Side-chain changes in a minibinder designed against a DUF3310 domain-containing protein

The target is a DUF3310 domain-containing protein from Nocardiaceae.

Target sequence: MTDLNPHADPGSDPAAEWRVPAPTDNVNHPAHYNSDRFGIECIAIGRHLIGTAFNAWKYTFRHAEKNGAEDLRKALVYLDWAAEDRVPAILDGHRVAAWTLYDQHIAPRLDAVDPVYRALGFILASDWSAARNSIRTRLDELAAAAVVTQ

Starting binder sequence: SLSKAEVRKELRKLFIENLELMDKMDKVEDELDESEDEEDEELKEEEDELFDEMEEVYKKMKKLAKENGLDNEALAILMFEFMDEIIAAQNQ

Here is the predicted structure of the unmutated complex.
Amino acid sequence: MTDLNPHADPGSDPAAEWRVPAPTDNVNHPAHYNSDRFGIECIAIGRHLIGTAFNAWKYTFRHAEKNGAEDLRKALVYLDWAAEDRVPAILDGHRVAAWTLYDQHIAPRLDAVDPVYRALGFILASDWSAARNSIRTRLDELAAAAVVTQ
Amino acid sequence: SLSKAEVRKELRKLFIENLELMDKMDKVEDELDESEDEEDEELKEEEDELFDEMEEVYKKMKKLAKENGLDNEALAILMFEFMDEIIAAQNQ
């Protein structure tokens, strides 16, 4: 019982009792947002995240193309909820897939984009405090810029 | 009381509802980006209402799970399964 591979161990699957046959209904509605910044769709990595982490991911990922500061504030709400859940952002069987795409598409571009996007890696690492700090820093910068341009 | 299969079905329904709300928000936010008036109050209010609705759907999901003895880790695993099922259905 000292096997430390919980991601492959069926005995560490707390959802086992809740599984039923896959539904046959057709649901046509995942987020298909693509960002030219990284050359990858938001959902490509987001599908590997728990729901609250996925929402934090989405709002951070697309904020510059959408509502900027307002999206970052929404991301903070979801980061607080993810931290309260006390589970990793990436669960069994998804870690390699998510980090492979991150390392291929996002990590190599981080030096060429605003430091706020480092929150994306912190979300994948379940480092909620570092993700929050990166986003808060950017929000403070945006607020300071707005005062100067009034 | 609901069986485990019925609870899972209801949780999946709520998960899908949240995804649909997110798509509606994306469309409203696209309209805001294209608006000649960047401070369109009607669109901003619609966005706020959709965000509040997403928060309420999430709270319903957590409440249903808690009432049926499903802990946060089990719920998270189920939400991964829901997303995989939805994406697989789109590739048919």
């Amino acid at each position: 019982m000292t096997d430390l591979n919980p991601h492959a161990d069926p005995g560490s699957d707390p959802a086992a009792e809740w599984r039923v046959p896959a539904p046959t209904d057709n649901v046509n509605h995942p987020a298909h947002y693509n960002s030219d910044r990284f050359g990858i769709e938001c959902i490509a990595i987001g599908r590997h995240l728990i729901g609250t982490a996925f929402n934090a991911w989405k709002y951070t990922f697309r904020h510059a193309e959408k509502n900027g500061a307002e999206d970052l504030r929404k991301a903070l709400v979801y980061l607080d909820w993810a931290a309260e859940d006390r589970v990793p952002a990436i669960l069994d069987g998804h870690r390699v897939a998510a980090w492979t795409l991150y390392d291929q598409h996002i990590a190599p571009r981080l030096d060429a984009v605003d430091p706020v996007y480092r929150a994306l890696g912190f979300i994948l690492a379940s480092d909620w405090s570092a993700a929050r700090n990166s986003i808060r820093t950017r929000l403070d910068e945006l607020a300071a810029a707005a005062v100067v341009t009034q | 009381s609901l069986s485990k299969a019925e609870v899972r079905k209801e949780l999946r329904k709520l998960f899908i509802e949240n995804l649909e709300l997110m798509d509606k928000m994306d469309k409203v936010e696209d309209e805001l980006d294209e608006s000649e008036d960047e401070e369109d109050e009607e669109l901003k209010e619609e966005e706020d209402e959709l965000f509040d609705e997403m928060e309420e759907v999430y709270k319903k999901m957590k409440k249903l799970a808690k009432e049926n003895g499903l802990d946060n880790e089990a719920l998270a695993i189920l939400m991964f399964e829901f997303m995989d099922e939805i994406i697989a259905a789109q590739n048919q």

Every structure and every verdict on binding below comes from prediction, and none from measurement.

Trial 1 applies V7Q + F80I, in the binder's first and third helices. The starting design, which is the initial template, has no reliable placement on the target, so neither Val7 nor Phe80 has known partners. The variant underperforms in silico and is dropped. It also lacks a reliable placement, leaving no contacts to interpret.

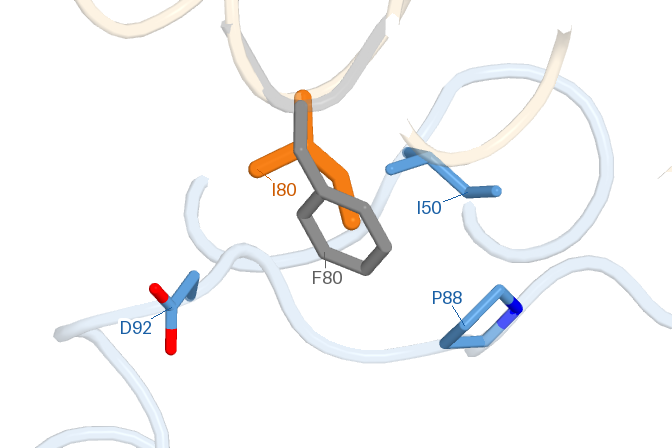
F80I near target Ile50, Pro88 and Asp92, with the old binder overlaid on the new pose; in close-ups the old side chain is gray, the new one orange and target residues blue. Only one of the repeated predictions is pictured each time, with dashes for its possible hydrogen bonds; only those that persist from model to model count as bonds in the text.

Trial 2 makes A5Y + F80M in the same two helices, again at residues with no assignable contacts. This pair underperforms the template in silico and is not kept. The position of the binder remains uncertain, so no structural reason can be given.

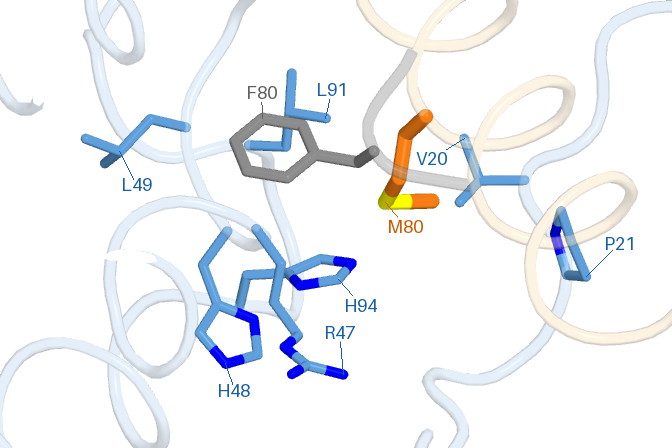
F80M with target Val20, Pro21, Arg47, His48, Leu49, Leu91 and His94.

Trial 3 introduces M22E + E73L, replacing a nonpolar residue in helix 1 and an acidic one in helix 3, both without known partners. In silico, the variant outperforms the template by a wide margin and replaces it. The binder now has a defined pose, in which Glu22 lies against target Lys58 and forms a salt bridge with it, while Leu73 rests on target Pro14. A complementary charge and a new nonpolar contact may together settle the binder, although their shares cannot be separated.

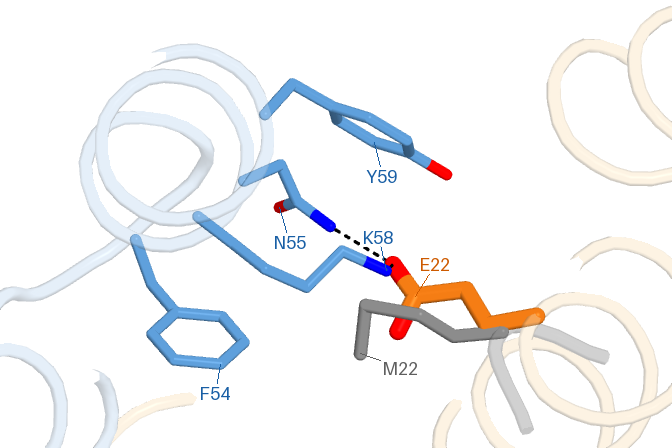
M22E with target Phe54, Asn55, Lys58 and Tyr59.

Trial 4 tests L19F + F80I. In the template, Leu19 contacts target His29, and Phe80 lies against target Arg47, His48, Ile50 and His94. The result underperforms in silico, and the template stands. Phe19 meets target Phe54 instead. Ile80 keeps target Ile50 and His94 and adds Leu49 and Leu91, but gives up Arg47 and His48. Binder Arg8, Ile87 and Gln90 also lose contacts. A short, branched side chain at 80 may fill this site less well, though L19F could contribute.

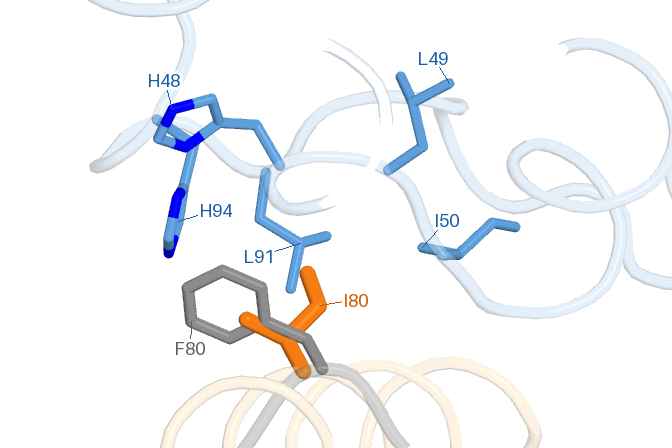
F80I near target His48, Leu49, Ile50, Leu91 and His94, with the old binder overlaid on the new pose.

Trial 5 combines V7Q + F80L. Val7 sits on target Trp18, and Phe80 has the same four partners as before. The variant underperforms heavily in silico and is discarded. Gln7 makes no lasting contact, Leu80 reaches only target Ile50 and Leu91, and the binder shifts, with its Lys4 and Arg8 leaving the target's N-terminal stretch. Leucine, like isoleucine, misses target Arg47 and His48, which suggests that reach matters at 80. Losing the nonpolar contact at position 7 may add to the cost.

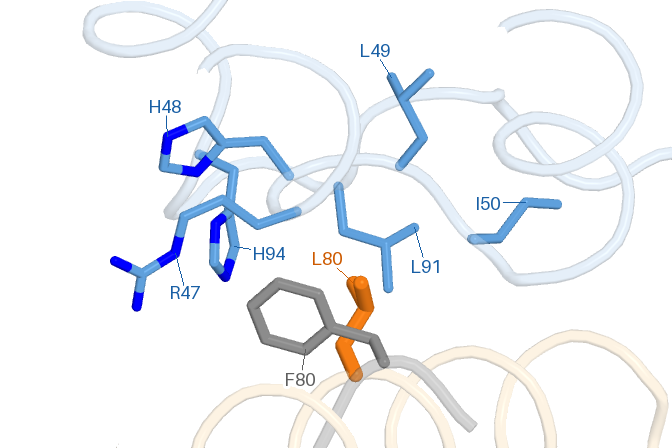
F80L with target Arg47, His48, Leu49, Ile50, Leu91 and His94.

Trial 6 makes R8K + K62I. Arg8 touches target Val20, and Lys62, in helix 2, forms a salt bridge with target Asp85. Here the variant underperforms in silico by a large margin, so neither change is kept. Lys8 hydrogen-bonds to the backbone of target Val20 and contacts Ala22, but Ile62 has no steady partner. Binder Asn72 loses its hydrogen bond to the target Asp85 backbone, and binder Arg12 its salt bridge to target Asp25. Isoleucine cannot pair with a carboxylate, so the lost charge at 62 is a plausible part of the cause.

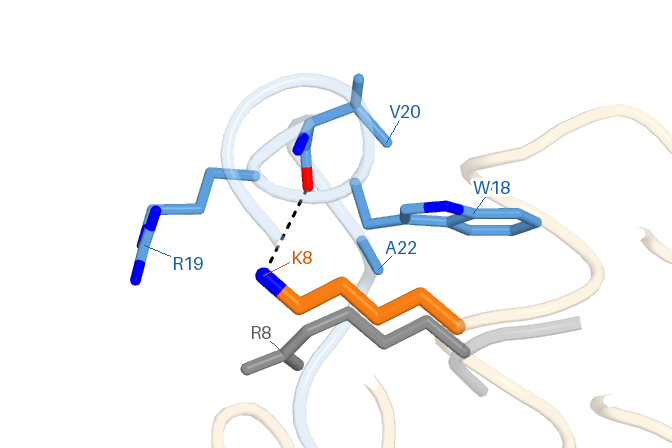
R8K with target Trp18, Arg19, Val20 and Ala22.

Trial 7 changes two neighbors in helix 2, M54Q + E55L. Met54 only grazes target Tyr59 and Tyr78, and Glu55 lies against target Trp81. The pair outperforms the template in silico, and both changes are carried forward. Gln54 hydrogen-bonds to target Tyr78, and Leu55 settles on target Val77 and Tyr78. The pose adjusts, giving binder Asp26 a salt bridge with target Lys58 and binder Glu29 a hydrogen bond with target Asn67. Leucine probably suits this nonpolar patch better than glutamate, but the gain belongs to the pair.

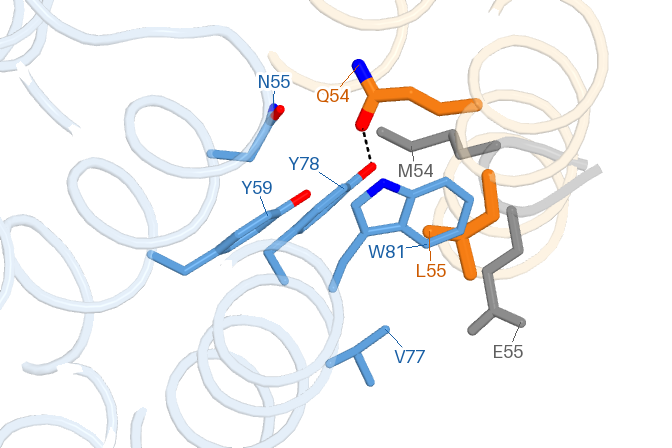
E55L and M54Q with target Asn55, Tyr59, Val77, Tyr78 and Trp81.

Trial 8 applies E47L + Q90R. Binder Glu47 forms a salt bridge with target Arg62, while Gln90 brushes target Val27 and Asn28. In silico this design underperforms, leaving the template in place. Arg90 lies against target His32 and hydrogen-bonds to it, but Leu47 finds no partner. The binder moves, and its Asp26 and Asp33 lose salt bridges to target Lys58 and Lys66. Weaker pairing with the target's basic surface may outweigh the new contact near the end of helix 3.

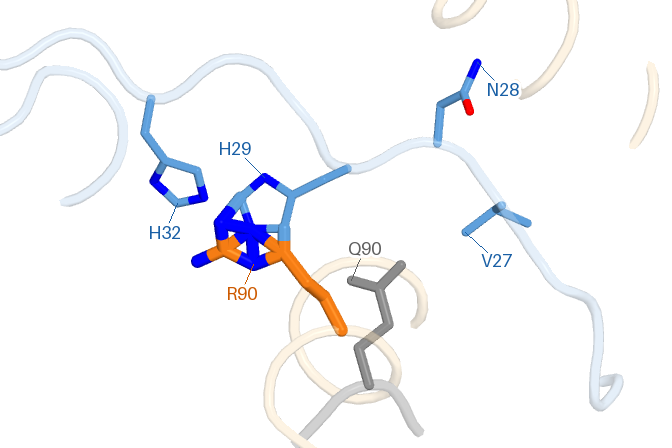
Q90R with target Val27, Asn28, His29 and His32.

Trial 9 tests L19M + I86V. Leu19 now rests on target Val27, which Ile86 just skims. The variant performs on a par with the template in silico and is not adopted. Neither new side chain holds a contact, suggesting that touching target Val27 contributes little.

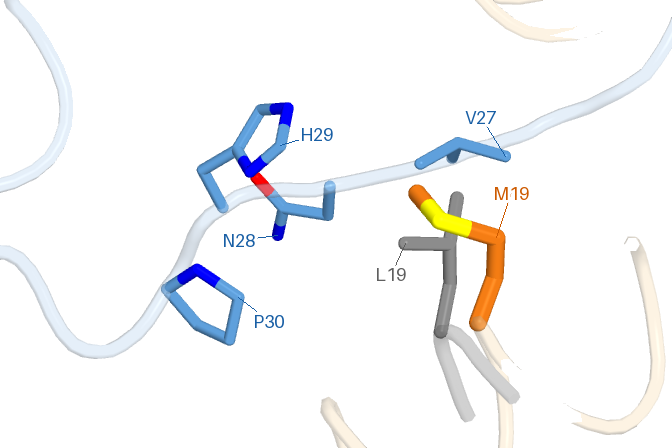
L19M with target Val27, Asn28, His29 and Pro30.

Trial 10 introduces D23Q + K62Q. Asp23 makes marginal contact with target Asn28, and Lys62 lies on target Trp81 while pairing with target Asp85. The template is retained, as the variant underperforms it in silico. Gln23 has no steady partner. Gln62 keeps the tryptophan contact but offers Asp85 only a hydrogen bond, and binder Glu47 and Asp48 lose salt bridges to target Arg62 and Lys74. Both neutral replacements at binder position 62 fare poorly, consistent with a preference for positive charge, although neither is tested alone.

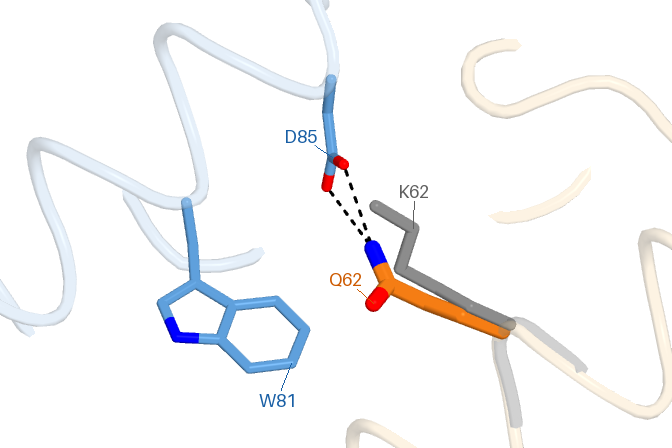
K62Q near target Trp81 and Asp85, with the old binder overlaid on the new pose.

Trial 11 makes L19V + E85V. Leu19 contacts target Val27, whereas binder Glu85 has no regular partner. The combination underperforms in silico and is set aside. Neither valine holds a contact, the pose shifts, and binder Glu22 and Glu29 lose hydrogen bonds to target Asn55 and Asn67. Met19 gives up Val27 without evident cost, so that loss is a poor explanation. Valine's low helix propensity might disturb the binder, but the contacts do not settle the matter.

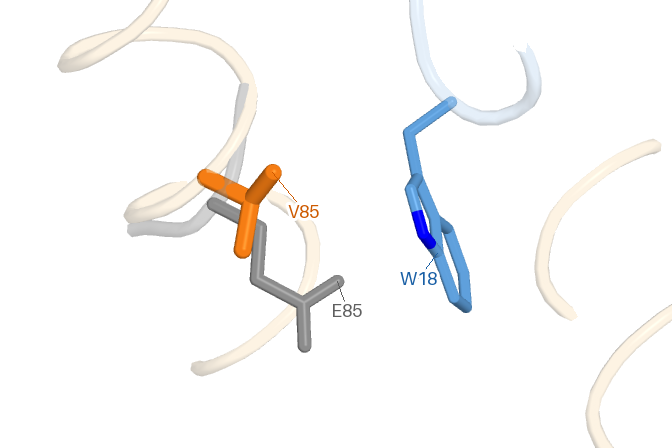
E85V near target Trp18, with the old binder overlaid on the new pose.

Trial 12 combines M25E + M83R. Met25, in helix 1, scarcely reaches target Tyr59, and Met83, in helix 3, has no steady contact. This variant outperforms in silico and becomes the template. Glu25 lies against target Tyr59, hydrogen-bonds to it and forms a salt bridge with target Lys74, despite the nearby negative charge of target Asp71. Arg83 rests on target Phe54. As the pose shifts, binder Glu29 also pairs with target Lys74, while binder Asp26 loses its bridge to target Lys58. The likely benefit is that two nearly idle positions now engage the target, though neither change is isolated.

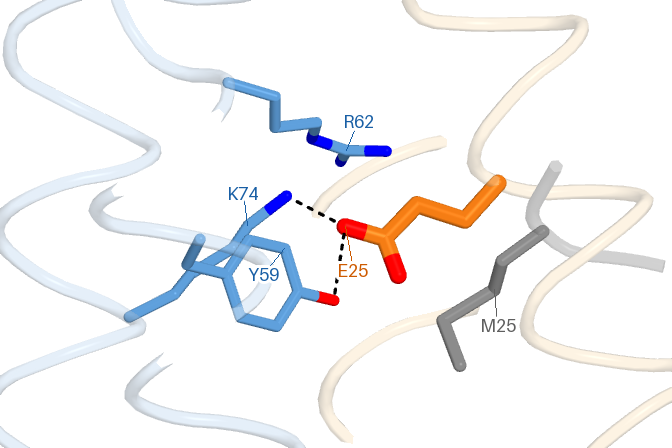
M25E with target Tyr59, Arg62 and Lys74.

Trial 13 applies E29D + F80R. Glu29 bridges target Arg62 and Lys74 and touches target Asn67, close to Asp71. Phe80 lies against target His48, Ile50 and His94. In silico the variant roughly matches the template, which is kept. The pose shifts, and the shorter Asp29 retains only the Arg62 bridge. Arg80 preserves all the phenylalanine's partners, adds target Leu49 and hydrogen-bonds to the backbone of target Arg47. A long side chain with a flat end can apparently stand in for the ring.

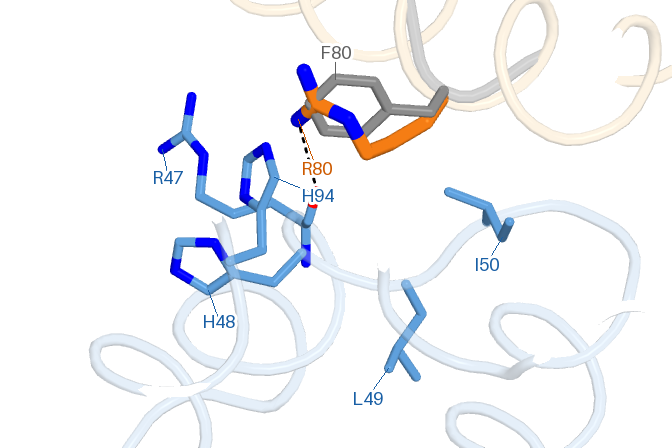
F80R near target Arg47, His48, Leu49, Ile50 and His94, with the old binder overlaid on the new pose.

Trial 14 tests D48E + E53Q in helix 2. Asp48 sits near the like charge of target Glu70, and Glu53 has no steady partner. Performance in silico is essentially unchanged, and the template stays. Neither new residue engages the target, so the apparent repulsion at 48 is probably minor.

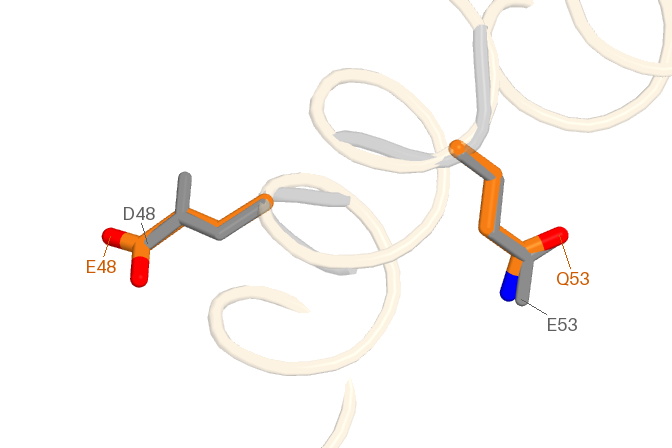
D48E and E53Q, with the old binder overlaid on the new pose and no target residue close enough to draw.

Trial 15 pairs E29D + D48E, again altering the glutamate that bridges target Arg62 and Lys74 and the aspartate near target Glu70. The variant comes out level with the template in silico and is not carried forward. Asp29 keeps target Arg62 and hydrogen-bonds to target Asn67 but misses Lys74, while Glu48 makes no contact. Binder Glu25 gains a bridge to target Arg62, suggesting that neighboring acids can share these basic partners.

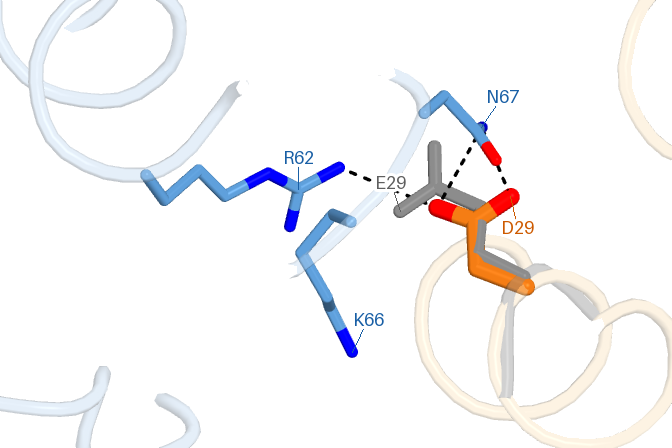
E29D near target Arg62, Lys66 and Asn67, with the old binder overlaid on the new pose.

Trial 16 makes E53Q + Y58G. Glu53 has no regular contact, while Tyr58 hydrogen-bonds to target Asn55 and lies against target Tyr78 and Trp81. The design neither outperforms nor underperforms appreciably in silico, and the template is unchanged. Gln53 remains unengaged, Gly58 only grazes target Trp81, and binder Arg83 gains a hydrogen bond to the backbone of target Leu49. The contacts do not readily explain why losing so large a side chain costs so little.

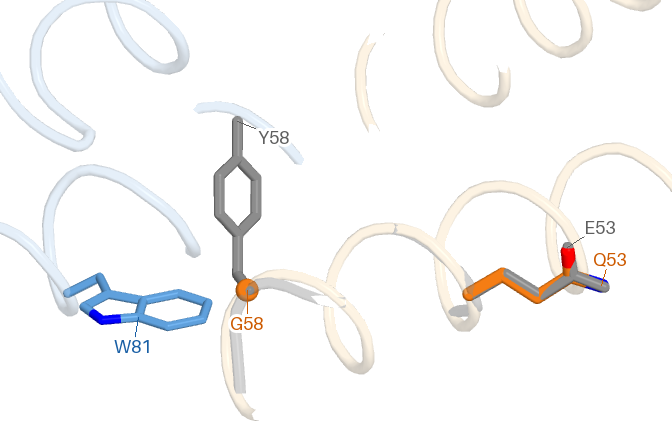
Y58G and E53Q near target Trp81, with the old binder overlaid on the new pose.

The best design overall is that of trial 12, carrying M22E + M25E + M54Q + E55L + E73L + M83R. It far outperforms the starting design in silico, and its interface is predicted with confidence.

Final binder sequence: SLSKAEVRKELRKLFIENLELEDKEDKVEDELDESEDEEDEELKEEEDELFDEQLEVYKKMKKLAKENGLDNLALAILMFEFRDEIIAAQNQ

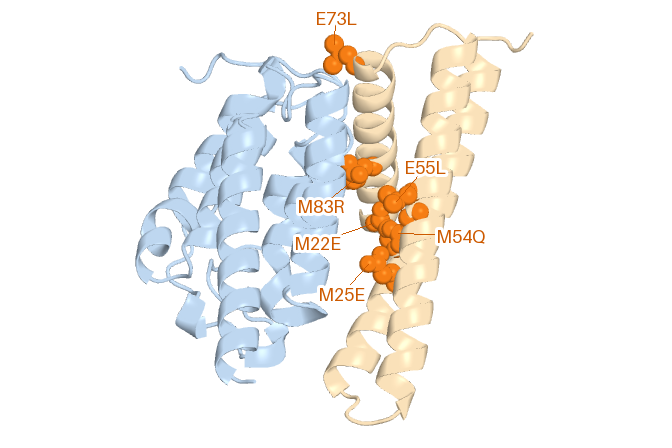
The final complex, with the target pale blue, the binder pale orange and side chains that differ from the start as orange spheres.

The predictions favor a binder that presents acids to the target's basic surface. In helix 1, Glu22 pairs with target Lys58, Glu25 with Lys74, Asp26 with Arg62, Glu29 with both Arg62 and Lys74, and Asp30 with Lys66. Glu47 in helix 2 also pairs with target Lys74. Aspartate serves about as well as glutamate at 29, and the nearby acids of the target appear tolerable.

Further along helix 2, the models favor nonpolar side chains, Phe51 and Leu55, against target Val77 and Tyr78, and a positive Lys62 across target Trp81 to Asp85. Tyr58 appears dispensable, and the hydrogen bond from Gln54 does not persist in the final model. In helix 3, Leu73, Ala76, Ile77 and Met79 cover the target's loops around Ile50, Gly51, Val87, Pro88 and Leu91. Position 80 favors a far-reaching side chain, phenylalanine or arginine, against target His48, Ile50 and His94. Arg83 lies on target Phe54, while Asp84 and Ile87 meet target Arg47.

The predictions argue against isoleucine or leucine at binder position 80, removing the charge at 47 or 62, and placing valines at 19 and 85 together. Because every trial alters two residues, these preferences remain inferences from pairs of changes.